Designing an antibody against a putative pterin-4-alpha-carbinolamine dehydratase

The target is a putative pterin-4-alpha-carbinolamine dehydratase from Flavobacteriaceae, or possibly one domain of it: MTLLTQDAIEKKLLRFPDWEYYENAIHVEFEFDNFKDCFSAMSRIAFECEAQNHHPNWTNVYNILTISLSTHSANGVTEKDFKLAEAIETIVEVQE

The starting antibody Fv, numbered sequentially along each chain, is: VH: QVHLVQSGAEVKEPGSSVTVSCKASGGYLASLYISWVRQAPGQGLEWMGGIILYTGTATSAQRFQGRVTFTADESTTTVYMDLSSLRSDDTAVYYCARVKTRRRIGSGRPTPSWLDSWGQGTLVTVSS VL: EIVMTQSPATLSLSSGERATLSCRASRSVDRRLAWYQQKPGQAPRLLIYDASTRATGFSARFAGSGSGTEFTLTISSLQSEDSAIYYCQQSYDSSLWTFGQGTKVEIK

Structure prediction before any mutation:
């Protein structure tokens, strides 16, 4: 598990077109139909966070979910952040 | 933050063409989507279309189809707007602007989009 | 085409007064509405997106509201630096984004 360079991060983000790298983290914002759908997605994401033992910094306002991923022990972005990002994308896509 | 720098002012003759460049720097650029908006002297804003840098996919507003072409050079993070068959009413300041979107989960509603970073503008004057 | 109509065309007020700018869409644009501020000789600057979310760098004096067809931008205590033209813009129709014609705010 190794701190990723900015070039490596940007290359990986080609598979995550809605995510951006800034402030030493990768970020995404999702808009759901309503609060219930947003909270349902958050609940499913939370179980995955526990399974991976990796947790986001995130904020929810009504139907908007903002997620920031970084690895505190590495002081930056690592493969763990992309592994969780991939799981988050799978979770939100299945909700449809 | 994304910063957009445009090419300098142009004076053109009727019937000719112009190319305006827009170079992006700073921030995250992999999914850069650039829109073009023009403003005639003393007038409001008119959307012309845009281009996604990475894919080269371009859309133009119907009133400009056949006259406007958008292209991109990924290696220099630069997009170009080419407007042909110029006439005096094409005199305007041409802006490029970064389109920011938010991922939409669920049924049917359009993706939220807004123009969060603007170039300084390029005055194109078509002499009569 | 979705037509965006702004009123008034010009709003001339004293410093400290409250400005209310209106934007009407010819069809529902949901909350896909942005406001831009443009000062003389400058590019437009994003002010409000998603109808009510204030862009970074703007004071809480600026507030956006509305959804569907009726939208309002409020400036709660006009200051001299607020003198500008304000444009609303819909992004609901991805094939043709349209702007209102603008409201000029002047400080006496």
């Amino acid at each position: 598990m190794t701190l990723l360079t900015q070039d490596a991060i940007e290359k990986k983000l080609l598979r995550f077109p809605d995510w951006e790298y800034y402030e030493n983290a990768i970020h995404v914002e999702f808009e759901f139909d309503n609060f219930k759908d947003c909270f349902s997605a958050m609940s499913r994401i939370a179980f995955e966070c526990e399974a991976q033992n990796h947790h986001p910094n995130w904020t929810n306002v009504y139907n908007i979910l903002t997620i920031s991923l970084s690895t505190h022990s590495a002081n930056g972005v690592t493969e763990k952040d992309f592994k969780l990002a991939e799981a988050i994308e799978t979770i939100v896509e299945v909700q449809e | 933050q994304v910063h957009l720098v445009q090419s300098g002012a142009e004076v053109k003759e009727p019937g000719s063409s112009v190319t305006v460049s827009c170079k992006a720097s700073g921030g995250y650029l992999a999914s850069l989507y650039i829109s073009w908006v023009r403003q005639a002297p003393g007038q409001g804003l008119e959307w012309m279309g845009g281009i996604i840098l990475y894919t080269g996919t371009a859309t133009s507003a119907q009133r400009f189809q056949g006259r406007v072409t958008f292209t991109a050079d990924e290696s220099t993070t630069t997009v170009y707007m080419d407007l042909s068959s110029l006439r005096s009413d094409d005199t305007a300041v041409y802006y490029c602007a970064r389109v920011k979107t938010r991922r939409r989960i669920g049924s049917g509603r359009p993706t939220p989009s807004w123009l969060d970073s603007w170039g300084q503008g390029t005055l194109v004057t078509v002499s009569s | 085409e979705i037509v965006m109509t702004q009123s008034p065309a010009t709003l001339s007020l004293s410093s400290g007064e409250r400005a209310t700018l209106s934007c009407r869409a010819s069809r529902s644009v949901d909350r896909r509405l942005a406001w831009y501020q443009q000062k003389p000789g400058q590019a437009p600057r994003l002010l409000i997106y998603d109808a009510s979310t204030r862009a970074t760098g703007f004071s809480a004096r600026f507030a956006g509201s509305g959804s569907g067809t009726e939208f309002t931008l409020t400036i709660s205590s006009l200051q001299s630096e607020d003198s500008a033209i304000y444009y609303c813009q819909q992004s609901y129709d991805s094939s043709l984004w349209t702007f209102g014609q603008g409201t000029k705010v002047e400080i006496k």

All structures and binding outcomes here are computed predictions, not laboratory measurements.

Problem. What does alanine do in place of heavy-chain Ser31, in CDR-H1?

Solution. The predicted result is about even, and the starting design stays. Serine hydrogen-bonds to the backbone of target Pro17, whereas alanine simply rests against that residue. The hydroxyl appears dispensable here.

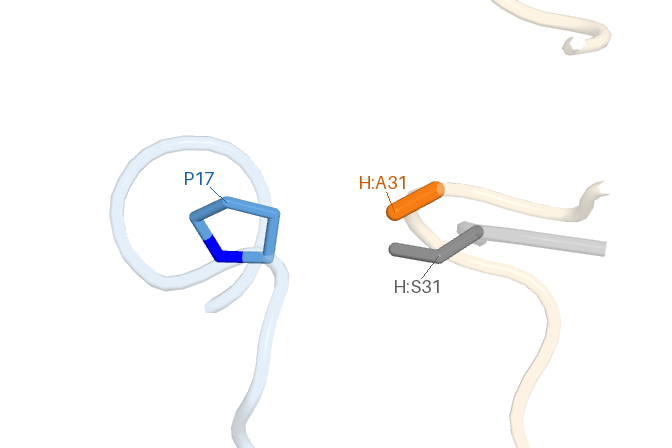
Alanine in place of heavy-chain Ser31 is shown near target Pro17, with the old side chain gray, the new one orange and the target blue. Each close-up shows one of several predicted models, with close polar atoms joined by dashes; the text follows the consensus of the predictions, so the two can differ.

Problem. How does asparagine fare in place of heavy-chain Ile105, in CDR-H3?

Solution. It is computed to be strongly unfavorable, and the complex cannot be modelled reliably. Isoleucine lies against target Phe30, Phe32 and Val92, while its backbone hydrogen-bonds to that of target Glu31. A polar amide is probably a poor partner for this hydrophobic patch.

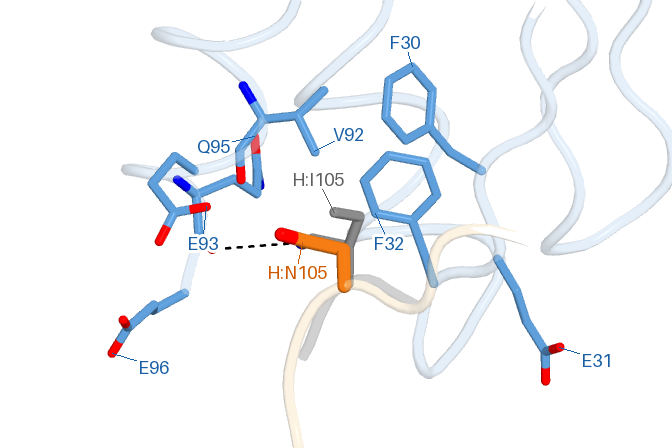
Asparagine in place of heavy-chain Ile105 is shown with target Phe30, Phe32 and Val92.

Problem. What if the heavy chain takes leucine in place of Ser31, lysine in place of Arg98, tryptophan in place of Ile105 and alanine in place of Ser107?

Solution. The result is a large predicted loss, with no dependable binding geometry. Arg98 originally forms a salt bridge with target Glu20, and Ser107 only grazes target Asp33. Tryptophan may be too bulky for isoleucine's site, but any of the four changes could contribute.

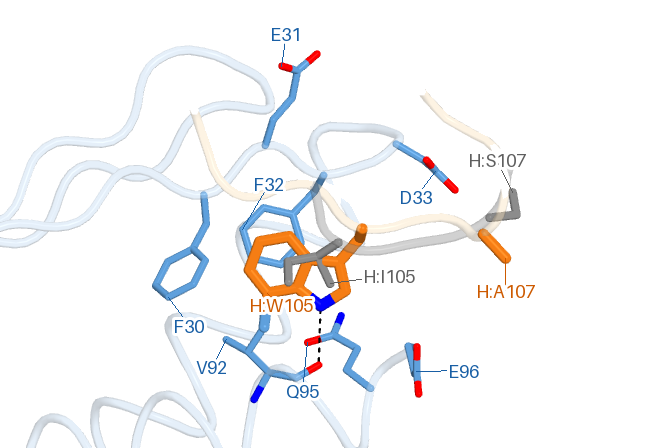
Tryptophan and alanine in place of heavy-chain Ile105 and Ser107 are shown with target Phe30, Phe32, Asp33 and Val92.

Problem. Can asparagine serve in place of heavy-chain Arg102, in CDR-H3?

Solution. This design is far inferior by the score, and its placement is uncertain. Arginine lies along target Glu29, Phe30, Glu31 and Ile64, forming salt bridges with both glutamates. Short, neutral asparagine presumably lacks the reach and charge this acidic strand favors.

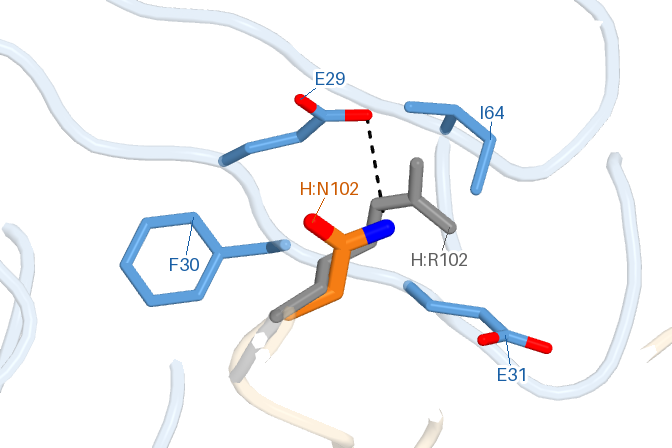
Asparagine in place of heavy-chain Arg102 is shown with target Glu29, Phe30, Glu31 and Ile64.

Problem. What follows from methionine in place of heavy-chain Arg103, proline in place of Arg104 and histidine in place of Arg109?

Solution. A large loss is predicted, and no trustworthy arrangement emerges. Arg103 originally pairs with target Asp18, Glu89 and Glu93, and Arg104 with target Asp33, while Arg109 makes only glancing contact. Removing so much positive charge is a likely cause, though proline may also distort the loop.

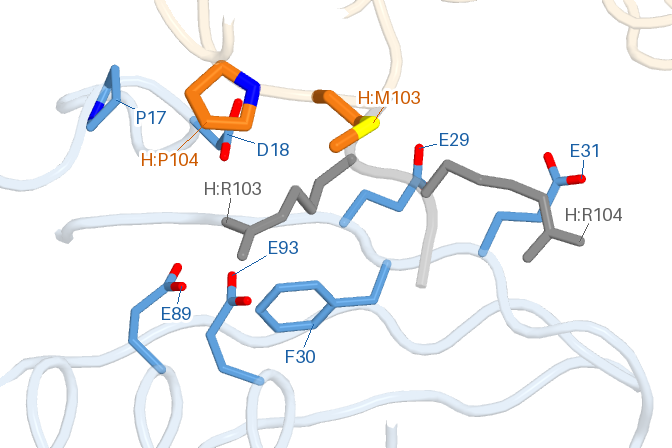
Methionine and proline in place of heavy-chain Arg103 and Arg104 are overlaid on the earlier design's pose, near target Asp18, Glu31, Glu89 and Glu93.

Problem. What happens with proline in place of heavy-chain Ala30, in CDR-H1?

Solution. The change is computed to be favorable, giving a new best design so far. Alanine only brushes target Leu14, but proline nestles against target Leu13 and Pro17. Heavy-chain Tyr28 also gains a backbone hydrogen bond with target Tyr21, and heavy-chain Leu29 meets target Asp18 and Glu20. The rigid ring may hold the loop in a shape that fits.

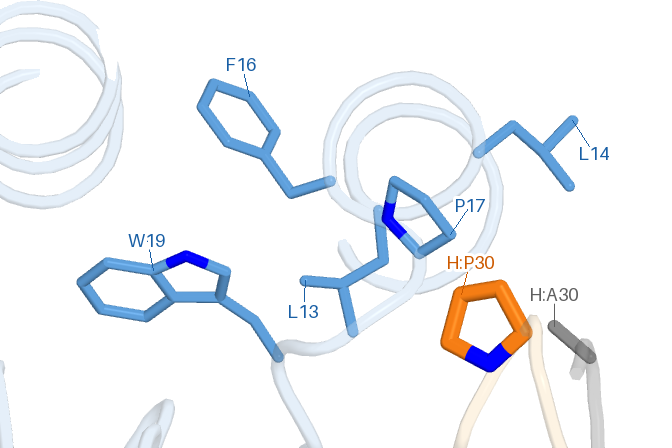
Proline in place of heavy-chain Ala30 is shown with target Leu13, Leu14 and Pro17.

Problem. With Pro30 carried forward, what do serine in place of heavy-chain Arg102, valine in place of Ile105 and valine in place of Gly106 do?

Solution. Together they are computed to be strongly unfavorable. Ser102 keeps none of arginine's steady contacts, and the antibody shifts. Val106 takes over the hydrophobic patch and the backbone bond to target Glu31, leaving Val105 scarcely in touch. The recent contacts of heavy-chain Tyr28 and Leu29 also disappear, so refilling the patch does not seem to be enough.

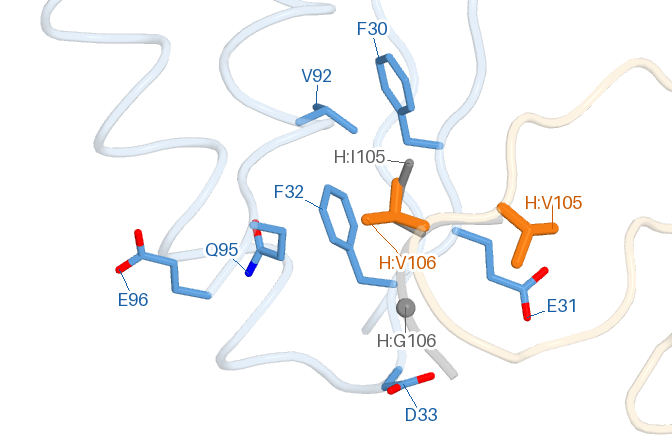
Valines in place of heavy-chain Ile105 and Gly106 are shown with target Phe30, Glu31, Phe32 and Val92.

Problem. How does the design fare with alanine in place of heavy-chain Pro30, asparagine in place of Ser31 and lysine in place of Arg104?

Solution. It is inferior by the score. Ala30 touches target Leu14 instead of Leu13 and Pro17, and the neighboring contacts that came with proline vanish. Asn31 still hydrogen-bonds to target Pro17, but Lys104 lacks arginine's salt bridges to target Glu31 and Asp33. Undoing the proline plausibly explains part of the decline.

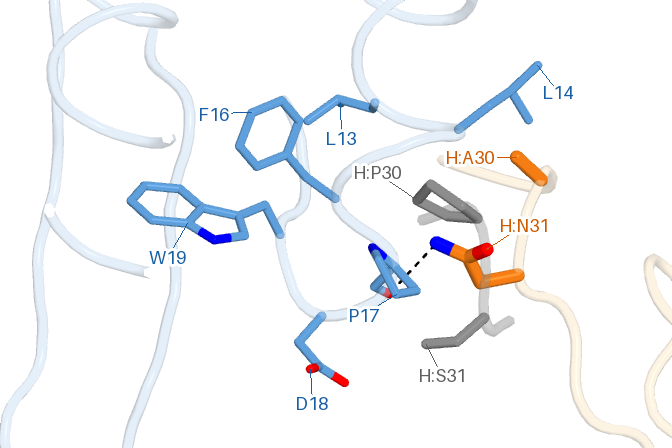
Alanine and asparagine in place of heavy-chain Pro30 and Ser31 are shown with target Leu13, Leu14 and Pro17.

Problem. What about arginine alone in place of heavy-chain Ser31?

Solution. This is a predicted loss. Arginine leans on target Pro17 without serine's hydrogen bonds and finds no salt bridge. Heavy-chain Tyr28 loses its backbone bond and Leu29 its packing, suggesting that the long side chain unsettles the loop in this setting.

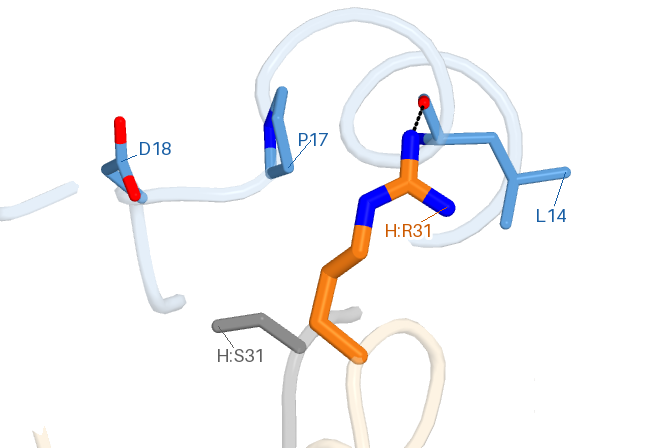
Arginine in place of heavy-chain Ser31 is shown with target Leu14, Pro17 and Asp18.

Problem. What comes of tryptophan in place of heavy-chain Tyr28, threonine in place of Ser31 and phenylalanine in place of Arg103?

Solution. The design is far inferior by the score, with no reliably modelled complex. Tyr28 previously sits against target Glu10 and Leu13, and Ser31 bonds to target Pro17. Phenylalanine cannot reproduce Arg103's salt bridges to target Asp18 and Glu89, which makes it a suspect, though its effect is not isolated.

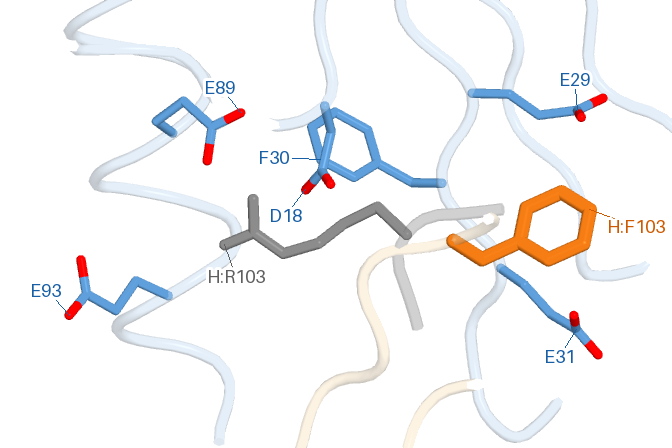
Phenylalanine in place of heavy-chain Arg103 is shown with target Asp18, Phe30, Glu89 and Glu93.

Problem. Does leucine in place of heavy-chain Val99, in CDR-H3, matter?

Solution. The change is computed to be roughly neutral and is not kept. Neither residue touches the target consistently, which probably explains the indifference.

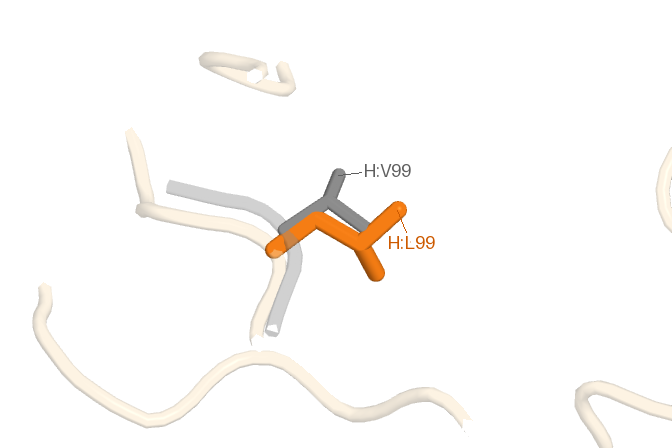
Leucine in place of heavy-chain Val99 is shown, with no target residue near enough to draw.

Problem. What if the heavy chain has lysine in place of Tyr28, tyrosine in place of Arg102, lysine in place of Arg103 and histidine in place of Arg104?

Solution. The combination gives a large predicted loss. Lys103 preserves arginine's contacts, but Tyr102 and His104 offer hydrogen bonds where there were salt bridges. Lys28 gives up tyrosine's packing and backbone bond, and light-chain Asp50 comes near the like-charged target Glu31. Poorer charge matching and a looser CDR-H1 may both contribute.

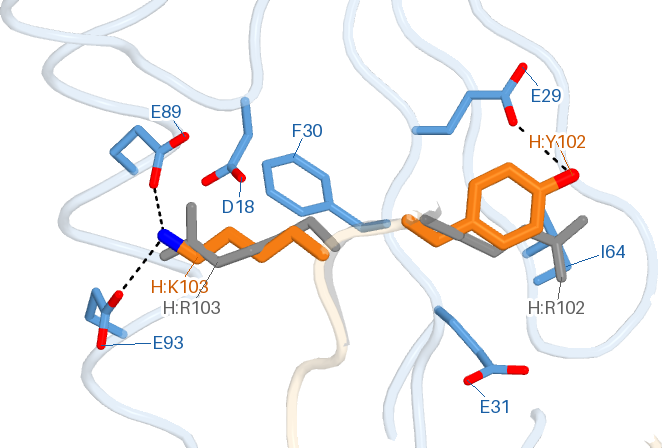
Tyrosine and lysine in place of heavy-chain Arg102 and Arg103 are shown with target Asp18, Glu29, Glu31 and Glu89.

Problem. How does the heavy chain do with asparagine in place of both Tyr28 and Arg102, leucine in place of Ile105 and aspartate in place of Ser107?

Solution. The set is computed to be strongly unfavorable, and the binding geometry is unresolved. Asn102 has already caused a large predicted loss alone, so little can be inferred about Asn28 or Leu105. Aspartate also puts negative charge where serine hydrogen-bonds to target Asp33, which could cause repulsion.

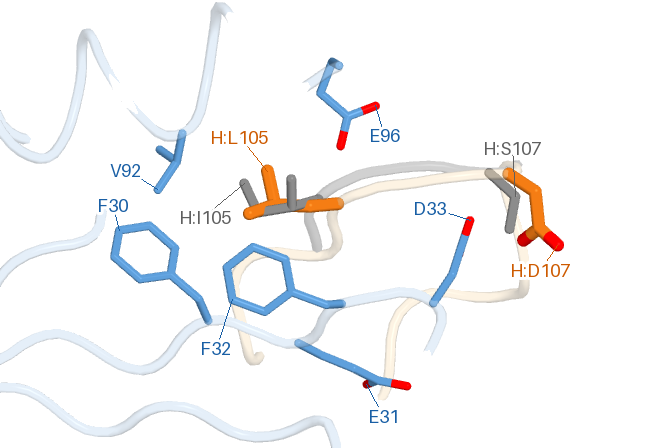
Leucine and aspartate in place of heavy-chain Ile105 and Ser107 are shown with target Phe30, Phe32, Asp33 and Val92.

Problem. What is the effect of serine in place of heavy-chain Leu29, lysine in place of Arg104 and arginine in place of Trp114?

Solution. It is a predicted gain, and all three changes enter the best design so far. Ser29 trades leucine's contact with target Asp18 for a hydrogen bond to the backbone of target Trp19. Lys104 this time retains the salt bridges to target Glu31 and Asp33. Arg114 pairs with target Glu29, whereas tryptophan has no lasting contact. These new interactions may outweigh a few lost nearby, though no single change can be credited.

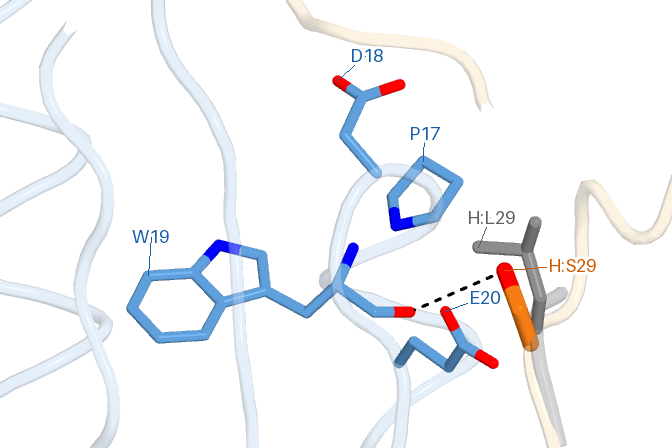
Serine in place of heavy-chain Leu29 is shown with target Asp18, Trp19 and Glu20.

Problem. From there, what do threonine in place of heavy-chain Ser31, leucine in place of Lys100, isoleucine in place of Arg103 and methionine in place of Ile105 do?

Solution. This design is far inferior by the score. Thr31 and Met105 largely keep their predecessors' contacts, while Leu100 loses the salt bridge to target Glu20. Ile103 retains packing and backbone bonds but cannot pair with target Asp18, Glu89 or Glu93. The missing charge, especially at 103, is the likeliest explanation.

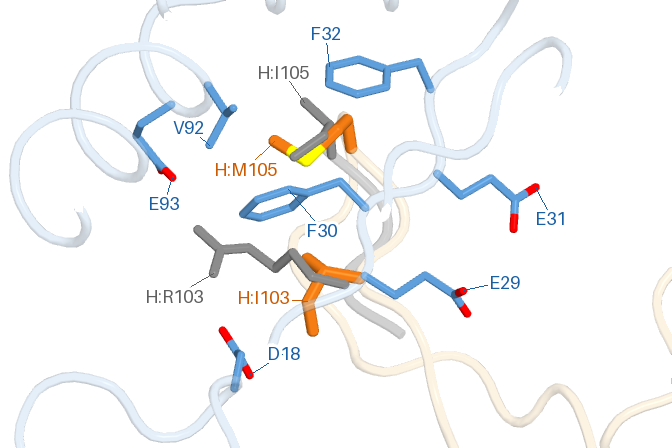
Isoleucine and methionine in place of heavy-chain Arg103 and Ile105 are shown with target Asp18, Phe30, Val92 and Glu93.

Problem. What happens with arginine in place of heavy-chain Ser31, glutamate in place of heavy-chain Thr57, phenylalanine in place of heavy-chain Lys100 and tyrosine in place of light-chain Arg32?

Solution. The design is superior by the score, and all four changes are kept. Arg31 replaces serine's hydrogen bond with packing against target Pro17 and, unlike before, forms a salt bridge with target Asp18. Phe100 exchanges the salt bridge to target Glu20 for contact with target Glu29. Light-chain Tyr32 gives up the pairing with target Glu31, and heavy-chain position 57, in CDR-H2, still makes no steady contact. Heavy-chain Arg103 and Ile105 both gain contact with target Glu96. Arg31's earlier loss suggests that its effect depends on its neighbors, or that the other changes compensate.

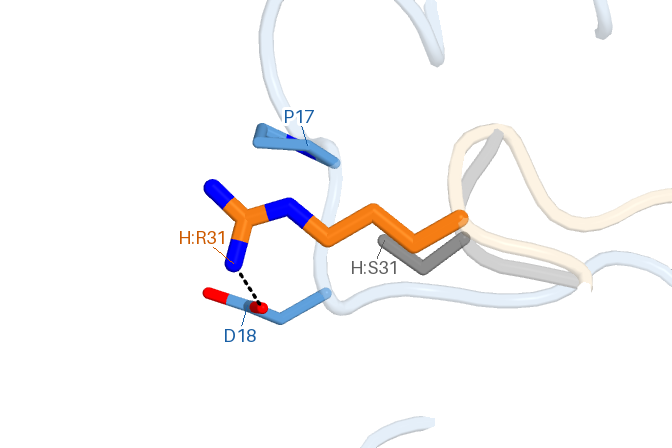
Arginine in place of heavy-chain Ser31 is shown with target Pro17 and Asp18.

This last design is the best overall, a large predicted gain over the start, with a confidently modelled interface. Its sequence is: VH: QVHLVQSGAEVKEPGSSVTVSCKASGGYSPRLYISWVRQAPGQGLEWMGGIILYTGEATSAQRFQGRVTFTADESTTTVYMDLSSLRSDDTAVYYCARVFTRRKIGSGRPTPSRLDSWGQGTLVTVSS VL: EIVMTQSPATLSLSSGERATLSCRASRSVDRYLAWYQQKPGQAPRLLIYDASTRATGFSARFAGSGSGTEFTLTISSLQSEDSAIYYCQQSYDSSLWTFGQGTKVEIK

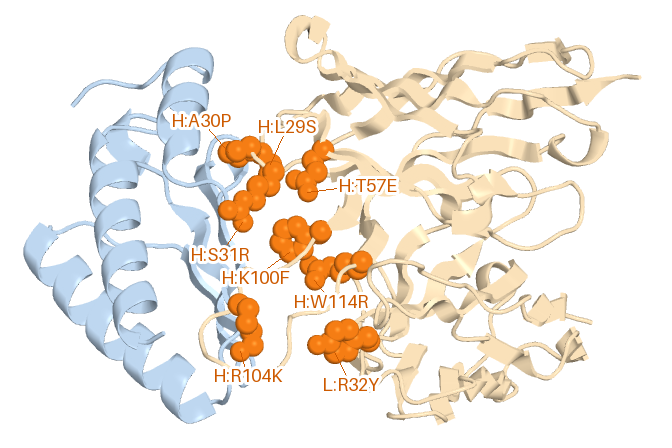
The whole final complex is shown with the target pale blue, the antibody pale orange and side chains that differ from the start as orange spheres.

The predictions favor a positively charged CDR-H3 whose backbone pairs with the target strand at Glu29 and Glu31. Heavy-chain position 102 favors arginine, reaching both glutamates, and 103 appears to need a long cation for target Asp18, Glu89 and Glu93. Arginine or lysine suits heavy-chain 104 near target Asp33, and arginines at heavy-chain 98 and 114 meet target Glu20 and Glu29. Heavy-chain 105 favors a hydrophobic side chain, with isoleucine best supported, against target Phe30, Phe32 and Val92.

In CDR-H1, the predictions favor proline at 30 against target Leu13 and Pro17, alongside Tyr28, while the choice at 31 appears to depend on context. Not every salt bridge is needed, since those of heavy-chain Lys100 and light-chain Arg32 are absent from the best design. What the predictions discourage most is asparagine at heavy-chain 102 or 105 and, on evidence from combined changes, an uncharged residue at 103.